Side-chain changes in a minibinder against a sigma 54 modulation protein

The target was the sigma 54 modulation protein / S30EA ribosomal protein from the PVC group.

Target sequence: MPIEVTIRHQNAAPGIKEYAELRAAKLMEQFPKIESVHVIVDVQRHLYEAEVVVQQKNLTAVGTKEHADSARAVIDTAAARAEKQLRKTLSKRVDAHTRNTDKK

Starting binder sequence: EKILVILSEPSARKARRARRRARRYLRRLARRVPARYYVAAYREGGNYIAYARVRVRGLSDEEVDAIFDEILDIFLEAAN

Computed backbone of the complex, before any changes:
């Protein structure tokens, strides 16, 4: 499936998987060339962490967040960091190509 | 807090350059903040990977984001 959510220490609240799936779907809407998004959520004692891995052809972007007391907050921040990595990588590749062709 | 930056490259030279530059930055960072880091360049499948993992403590989200941005910029510049 293009969206995968892994919840470690399966005692996390039930709504967390659905929230992660929604946030991943938002990324795929914004960046149609994304082939997959994998969200990994972990809870240890009372602190959450998340990792968001975005794959498209020849490009991986990753965002992480640790040590928050809200699963939604770690998912949001990890997703935003992955999005930033993706956006900067795509922009840099486009700008490098454009700069070479427009240098006249 | 853990910071992870990964860049996939078709060129081993660019991946190794990314590793060298990121390591230099992170060595300087570790003089002024509590940080541990690991930086690598390696072959995986048909690509070459530049990889950086940093653990920092006692920093705000804004400070963490600034370090993340710097490592990412270093990787992207080395890949040019």
């Amino acid at each position: 499936m293009p969206i995968e959510v892994t919840i470690r220490h399966q005692n996390a609240a039930p709504g967390i998987k659905e929230y992660a799936e929604l946030r991943a779907a938002k990324l795929m809407e914004q960046f149609p060339k994304i082939e997959s998004v994998h969200v990994i959520v972990d809870v240890q004692r009372h602190l959450y962490e998340a990792e968001v891995v975005v794959q498209q052809k020849n490009l991986t972007a990753v965002g992480t967040k640790e040590h928050a007391d809200s699963a939604r907050a770690v998912i949001d921040t990890a997703a935003a960091r992955a999005e930033k990595q993706l956006r900067k990588t795509l922009s840099k590749r486009v700008d490098a190509h454009t700069r070479n062709t427009d240098k006249k | 807090e853990k910071i992870l930056v990964i860049l996939s490259e078709p060129s081993a030279r660019k991946a190794r350059r990314a590793r060298r530059r990121a390591r230099r930055y992170l060595r300087r960072l570790a003089r002024r903040v509590p940080a541990r880091y690991y930086v690598a360049a390696y072959r995986e499948g048909g690509n070459y990977i530049a990889y950086a993992r940093v653990r920092v403590r006692g920093l705000s989200d804004e400070e963490v984001d600034a370090i993340f941005d710097e490592i990412l910029d270093i990787f992207l510049e080395a890949a040019n």

All structures and binding effects described here were predicted by computation, and none was measured in an experiment.

Step 1. E1K, in the binder's first strand, and F68V, in its second helix, were together predicted to diminish binding relative to the starting design, which remained the reference. Glu1 had formed salt bridges with target Lys65 and Arg81, while Phe68 had packed against target Lys84 and Gln85. The variant could not be placed on the target with confidence. Charge repulsion from the lysine or poorer packing by the smaller valine could have been responsible.

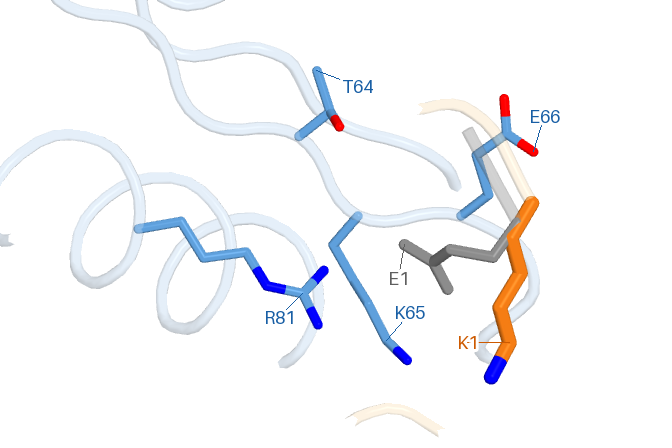
E1K near target Thr64, Lys65, Glu66 and Arg81, with the old side chain in gray, the new one in orange and target residues in blue. Only one of the repeated predictions is pictured each time, with dashes for its possible hydrogen bonds; some don't hold up in repeat predictions, and the text doesn't count them.

Step 2. L76I, in the second helix, left predicted affinity about the same and was not kept. Leucine had rested against target Lys88, Thr89 and Lys92, and isoleucine reached only the two lysines. Either hydrophobic shape apparently suited the long carbon stems of those side chains.

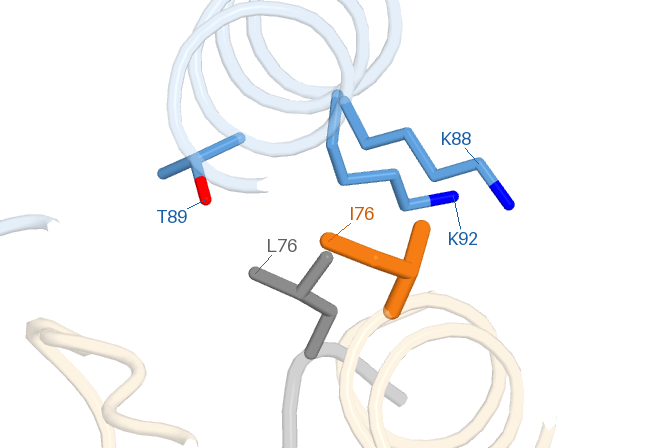
L76I beside target Lys88, Thr89 and Lys92.

Step 3. With D61P, early in the second helix, the design scored level with the reference, which stayed in place. Asp61 had formed a salt bridge with target Lys65, whereas proline only grazed target Arg81. That bridge therefore seemed dispensable, and proline is often tolerated near the start of a helix.

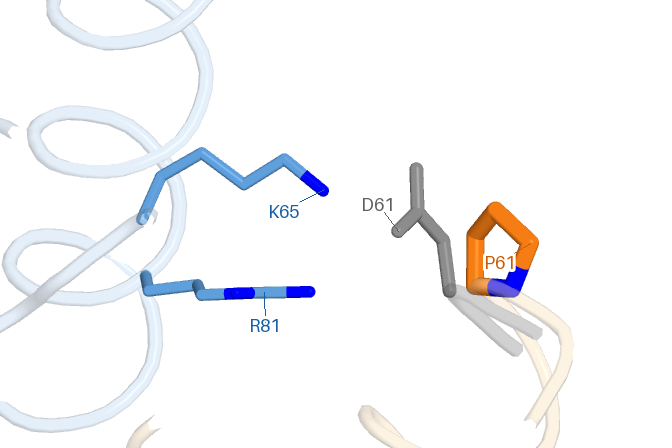
D61P with target Lys65 and Arg81.

Step 4. F68W was predicted to boost binding, and this design became the reference. Phenylalanine had lain against Lys84 and Gln85 on the target's helix. Tryptophan kept Gln85, left Lys84 and reached Arg81, along with Gly63 and Thr64 on the target's strand. The larger ring may have helped by spanning both structural elements.

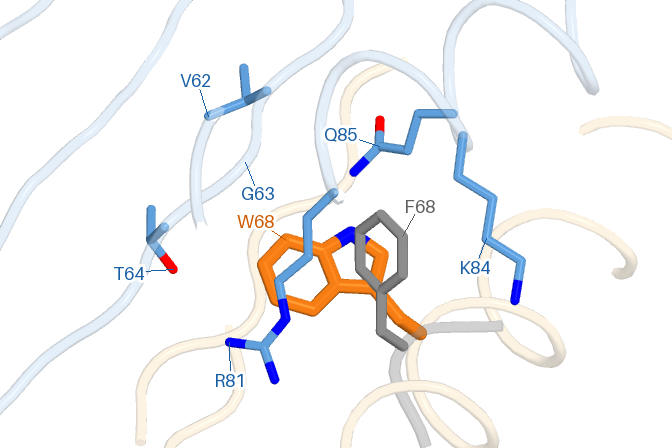
F68W among target Val62, Gly63, Thr64, Arg81, Lys84 and Gln85.

Step 5. K2R and V5K, both in the first strand, gave a far lower predicted affinity and were discarded. Arg2 preserved the backbone hydrogen bond to target Thr64 but no longer packed on it, and it paired with target Glu66 where Lys2 had paired with target Glu51. Position 5 only brushed target Gln85, before and after. The binder also lost its Arg55 bridge to Glu66, its Asp61 bridge to Arg81 and the packing of Glu1 on Lys65. Arg2 may have competed with Arg55, although the added charge of Lys5 could also have hurt.

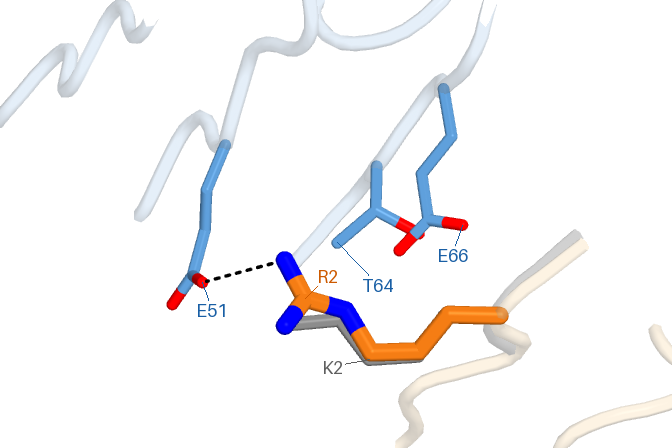
K2R with target Glu51, Thr64 and Glu66.

Step 6. D69S, in the second helix, scored below the reference and was dropped. A salt bridge to target Lys84 gave way to a hydrogen bond with target Lys88. Binder Leu7 gained packing on target Arg93, but Trp68 lost its contact with target Thr64. The small, neutral serine perhaps offered the two lysines too little, with neither a complementary charge nor much surface to pack against.

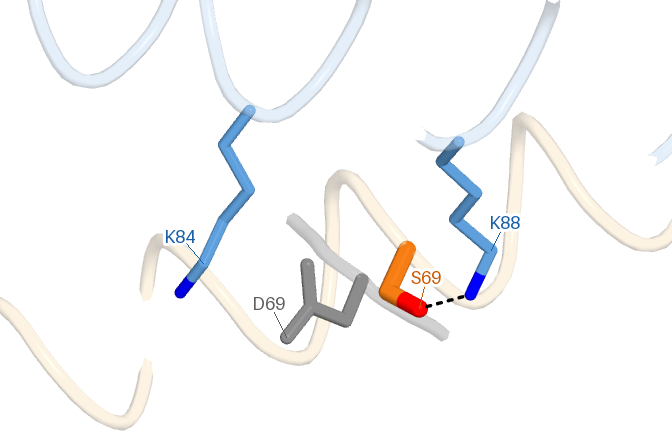
D69S near target Lys84 and Lys88.

Step 7. Predicted affinity was far higher with A40P, in a loop, and W68D, in the second helix, and both were carried into the new reference. Position 40 had no persistent target contact as either residue. Asp68 replaced the broad packing of tryptophan with a hydrogen bond to target Gln85. Binder Ile6 gained packing on target Thr60 and Val62, Asp69 switched its bridge from Lys84 to Lys88, and Ser8 lost a backbone hydrogen bond to target Arg93. A smaller, acidic side chain may have let the binder settle differently against this basic surface, or proline may have stiffened the loop. Neither change was tested alone.

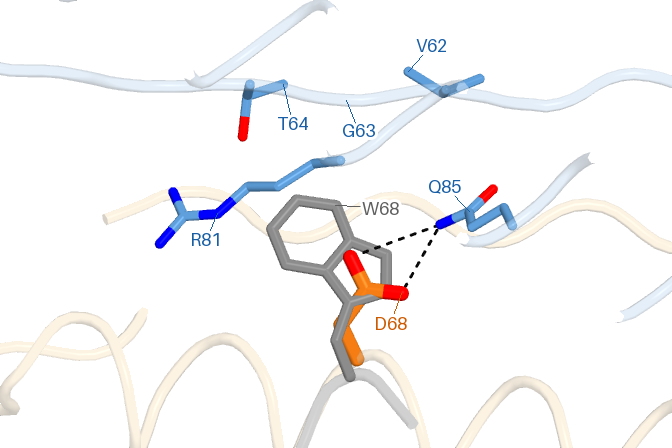
W68D among target Val62, Gly63, Thr64, Arg81 and Gln85.

Step 8. The first-strand change L4I raised predicted affinity and was adopted into the reference. Like leucine, isoleucine packed on target Val62 and made a backbone hydrogen bond to target Gln85, while binder Ile6 lost its contact with Val62. These contacts did not explain the gain. One possibility is that isoleucine, a beta-branched residue that favors strands, steadied this part of the binder.

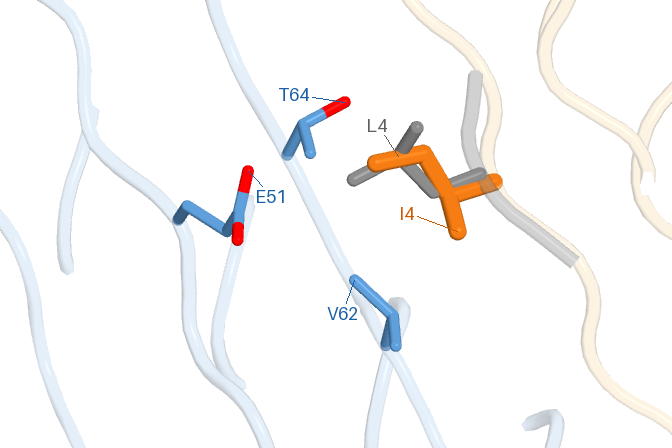
L4I with target Glu51, Val62 and Thr64.

Step 9. D68S made little difference to predicted binding, so the reference kept its aspartate. The hydrogen bond to target Gln85 faded to a glancing contact, and binder Asp69 moved its bridge from Lys88 back to Lys84. Neither that hydrogen bond nor a negative charge at position 68 appeared essential.

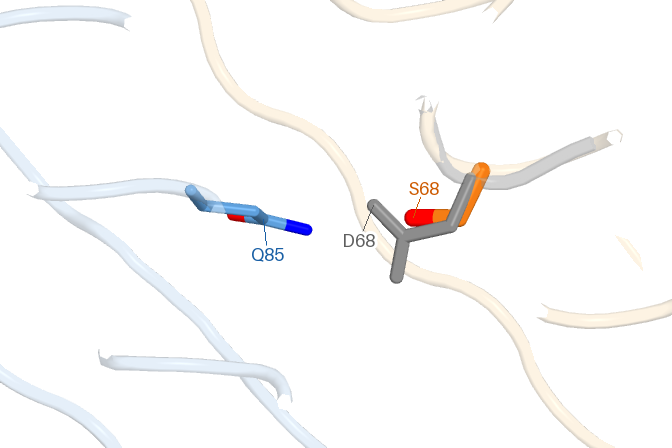
D68S beside target Gln85.

Step 10. The combination of V5N in the first strand and E77D in the second helix scored about the same as the reference and was not retained. Asn5 formed a hydrogen bond with target Gln85, which valine had only skimmed. Asp77, though shorter than glutamate, maintained the salt bridge to target Lys92. Binder Ser8 lost its packing on target Asn58, so small gains and losses may have cancelled.

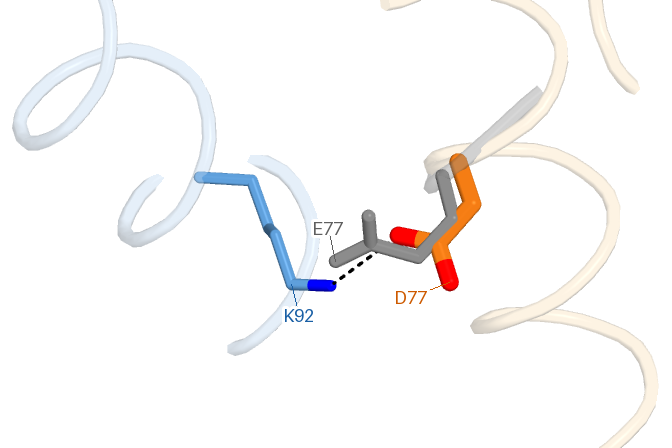
E77D beside target Lys92.

Step 11. S8Q, in the first strand, was predicted to leave binding essentially unchanged, and the reference stood. Glutamine packed on target Asn58 as serine had, and its longer reach added hydrogen bonds to the backbone of target Leu59 and Thr60. Such bonds often bring little net benefit because they replace bonds to water.

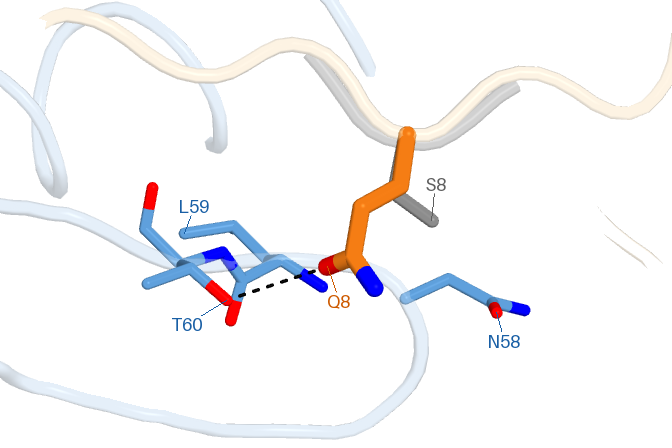
S8Q with target Asn58, Leu59 and Thr60.

Step 12. Together, the first-strand changes I3F and I6M were predicted to diminish binding and were set aside. Position 3 remained in marginal contact with target Thr64, and Met6 packed on target Thr60 as Ile6 had. The contacts thus offered no explanation. Removing two beta-branched residues may have weakened the strand or its fit within the binder.

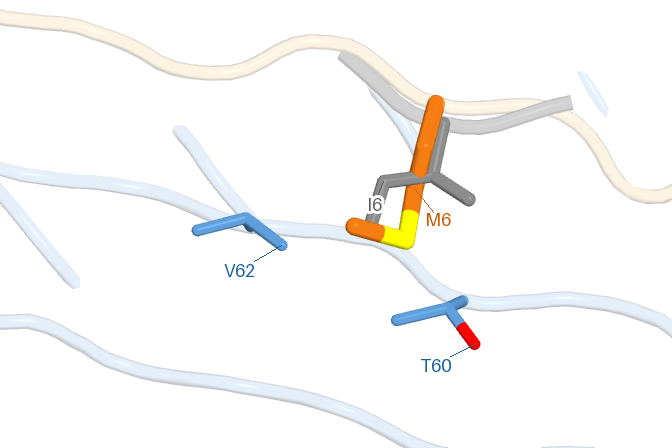
I6M near target Thr60 and Val62.

Step 13. For D69W, predicted affinity was close to that of the reference, and the change was not kept. Tryptophan gave up the salt bridge to target Lys88 but packed on both Lys84 and Lys88, with a backbone hydrogen bond to the latter. Binder Asp68 also gained packing on target Gln85. Contact with the lysine stems plausibly made up for the lost charge, something serine could not offer in the earlier reference of step 6.

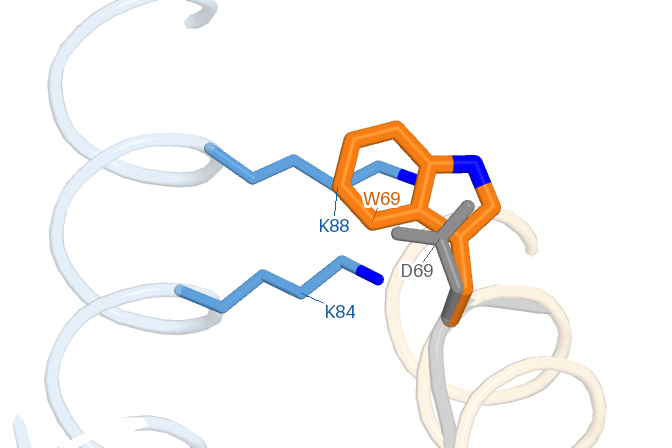
D69W with target Lys84 and Lys88.

Step 14. N47L, in the binder's fourth strand, scored on a par with the reference and was not carried forward. Asparagine had hydrogen-bonded to Asn58 in a target loop, and leucine packed against the same residue. Polar and nonpolar contacts seemed to serve equally well here.

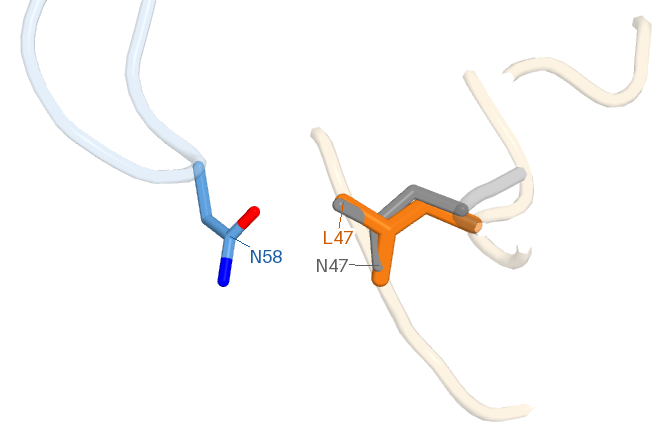
N47L beside target Asn58.

Step 15. Predicted affinity was lower after V64Q and D65Q, neighboring changes in the second helix, and the reference was retained. Position 64 made only slight contact with target Arg81 in either form. Asp65 had formed a salt bridge with that arginine, whereas neutral Gln65 packed on target Lys84, and binder Asp68 gained packing on Gln85. The lost bridge was a plausible cause, though replacing the hydrophobic valine may also have mattered.

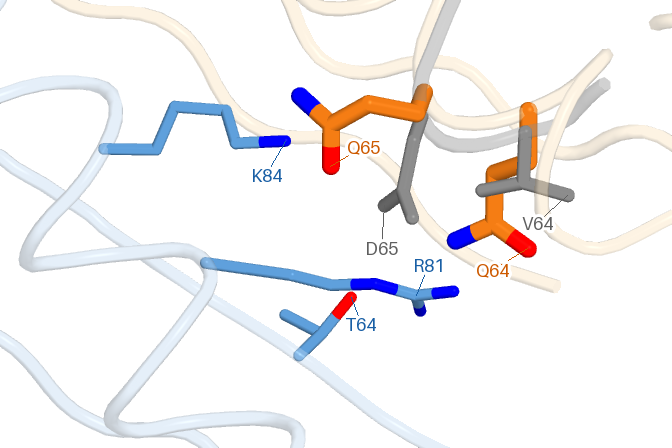
V64Q and D65Q near target Thr64, Arg81 and Lys84.

Step 16. E1D in the first strand and E77N in the second helix had no appreciable joint effect on predicted binding and were not adopted. Glu1 had packed on target Lys65, bridged to Arg81 and hydrogen-bonded to the backbone of Glu66. The shorter aspartate lost all of these yet stayed near the like charge of Glu66. Asn77 turned the salt bridge with target Lys92 into a hydrogen bond. These interactions near the binder's two ends apparently contributed little.

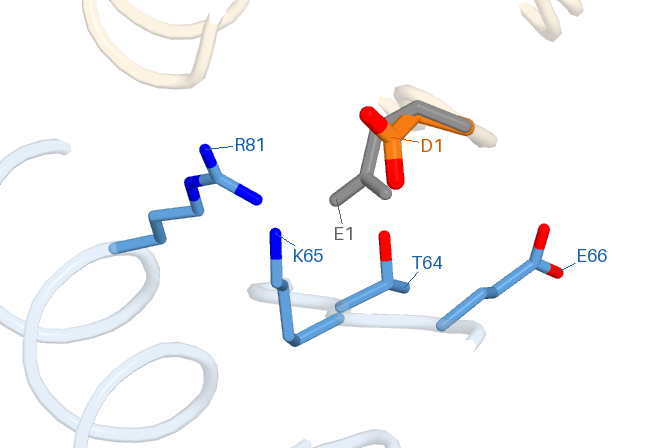
E1D with target Thr64, Lys65, Glu66 and Arg81.

Step 17. L72M, in the second helix, scored much like the reference and did not replace it. Methionine packed on target Gln85 and Lys88 just as leucine had. Binder Asp69 shifted its bridge from Lys88 to Lys84, which it also packed against, and Asp73 lost its packing on Lys88. The site seemed to accept either hydrophobic side chain.

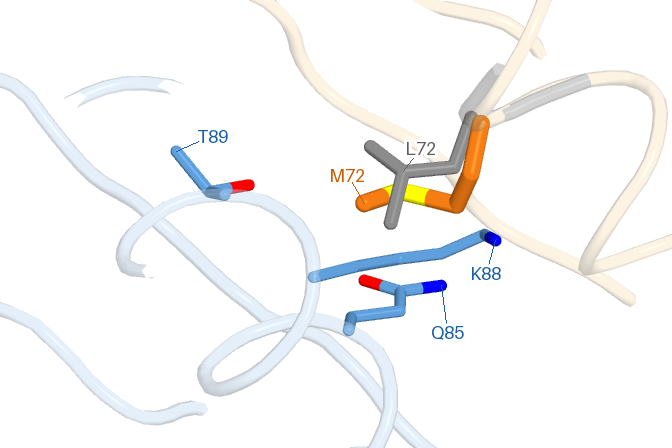
L72M among target Gln85, Lys88 and Thr89.

The best design overall was the reference established in step 8, which differed from the start by L4I, A40P and F68D. Its predicted affinity was far higher than that of the starting design, and its interface was modelled with confidence.

Final binder sequence: EKIIVILSEPSARKARRARRRARRYLRRLARRVPARYYVPAYREGGNYIAYARVRVRGLSDEEVDAIDDEILDIFLEAAN

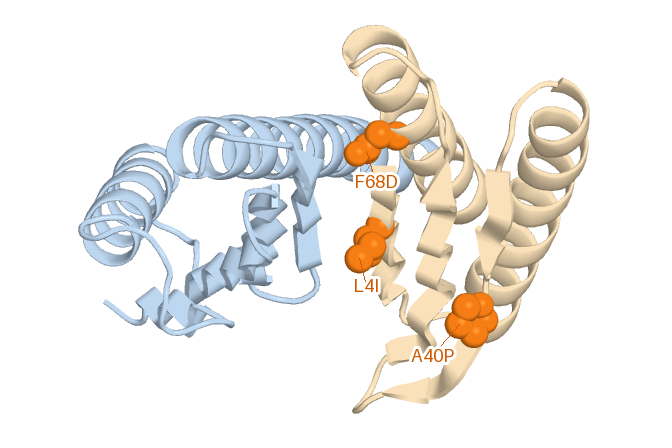
The whole final complex, with the target in pale blue, the binder in pale orange and the side chains that differ from the start as orange spheres.

The predictions favored a binder that met this target with both a strand and a helix. On the strand, Ile4 and Ile6 supplied branched hydrophobic packing against target Val62 and Thr60. Lys2 made a backbone hydrogen bond to target Thr64 and a salt bridge to Glu51, while Arg55, from the fourth strand, paired with target Glu66.

Against the target's basic helical face, the predictions favored acidic residues interspersed with hydrophobic ones. Binder Asp65 paired with Arg81, and Asp69 and Asp73 with Lys88, while Leu72 and Leu76 packed along the stretch from Gln85 to Lys92. At position 68, tryptophan scored above phenylalanine, but the best-scoring designs had a small polar residue there together with Pro40. Position 69 appeared to need either a negative charge or a broad packing surface. Binder positions 8, 47, 61 and 77 tolerated the alternatives tried.

The changes to avoid, according to the predictions, were serine at position 69 and the pairs E1K with F68V, I3F with I6M, V64Q with D65Q and, above all, K2R with V5K. Additional hydrogen bonds alone were no assurance of higher predicted affinity.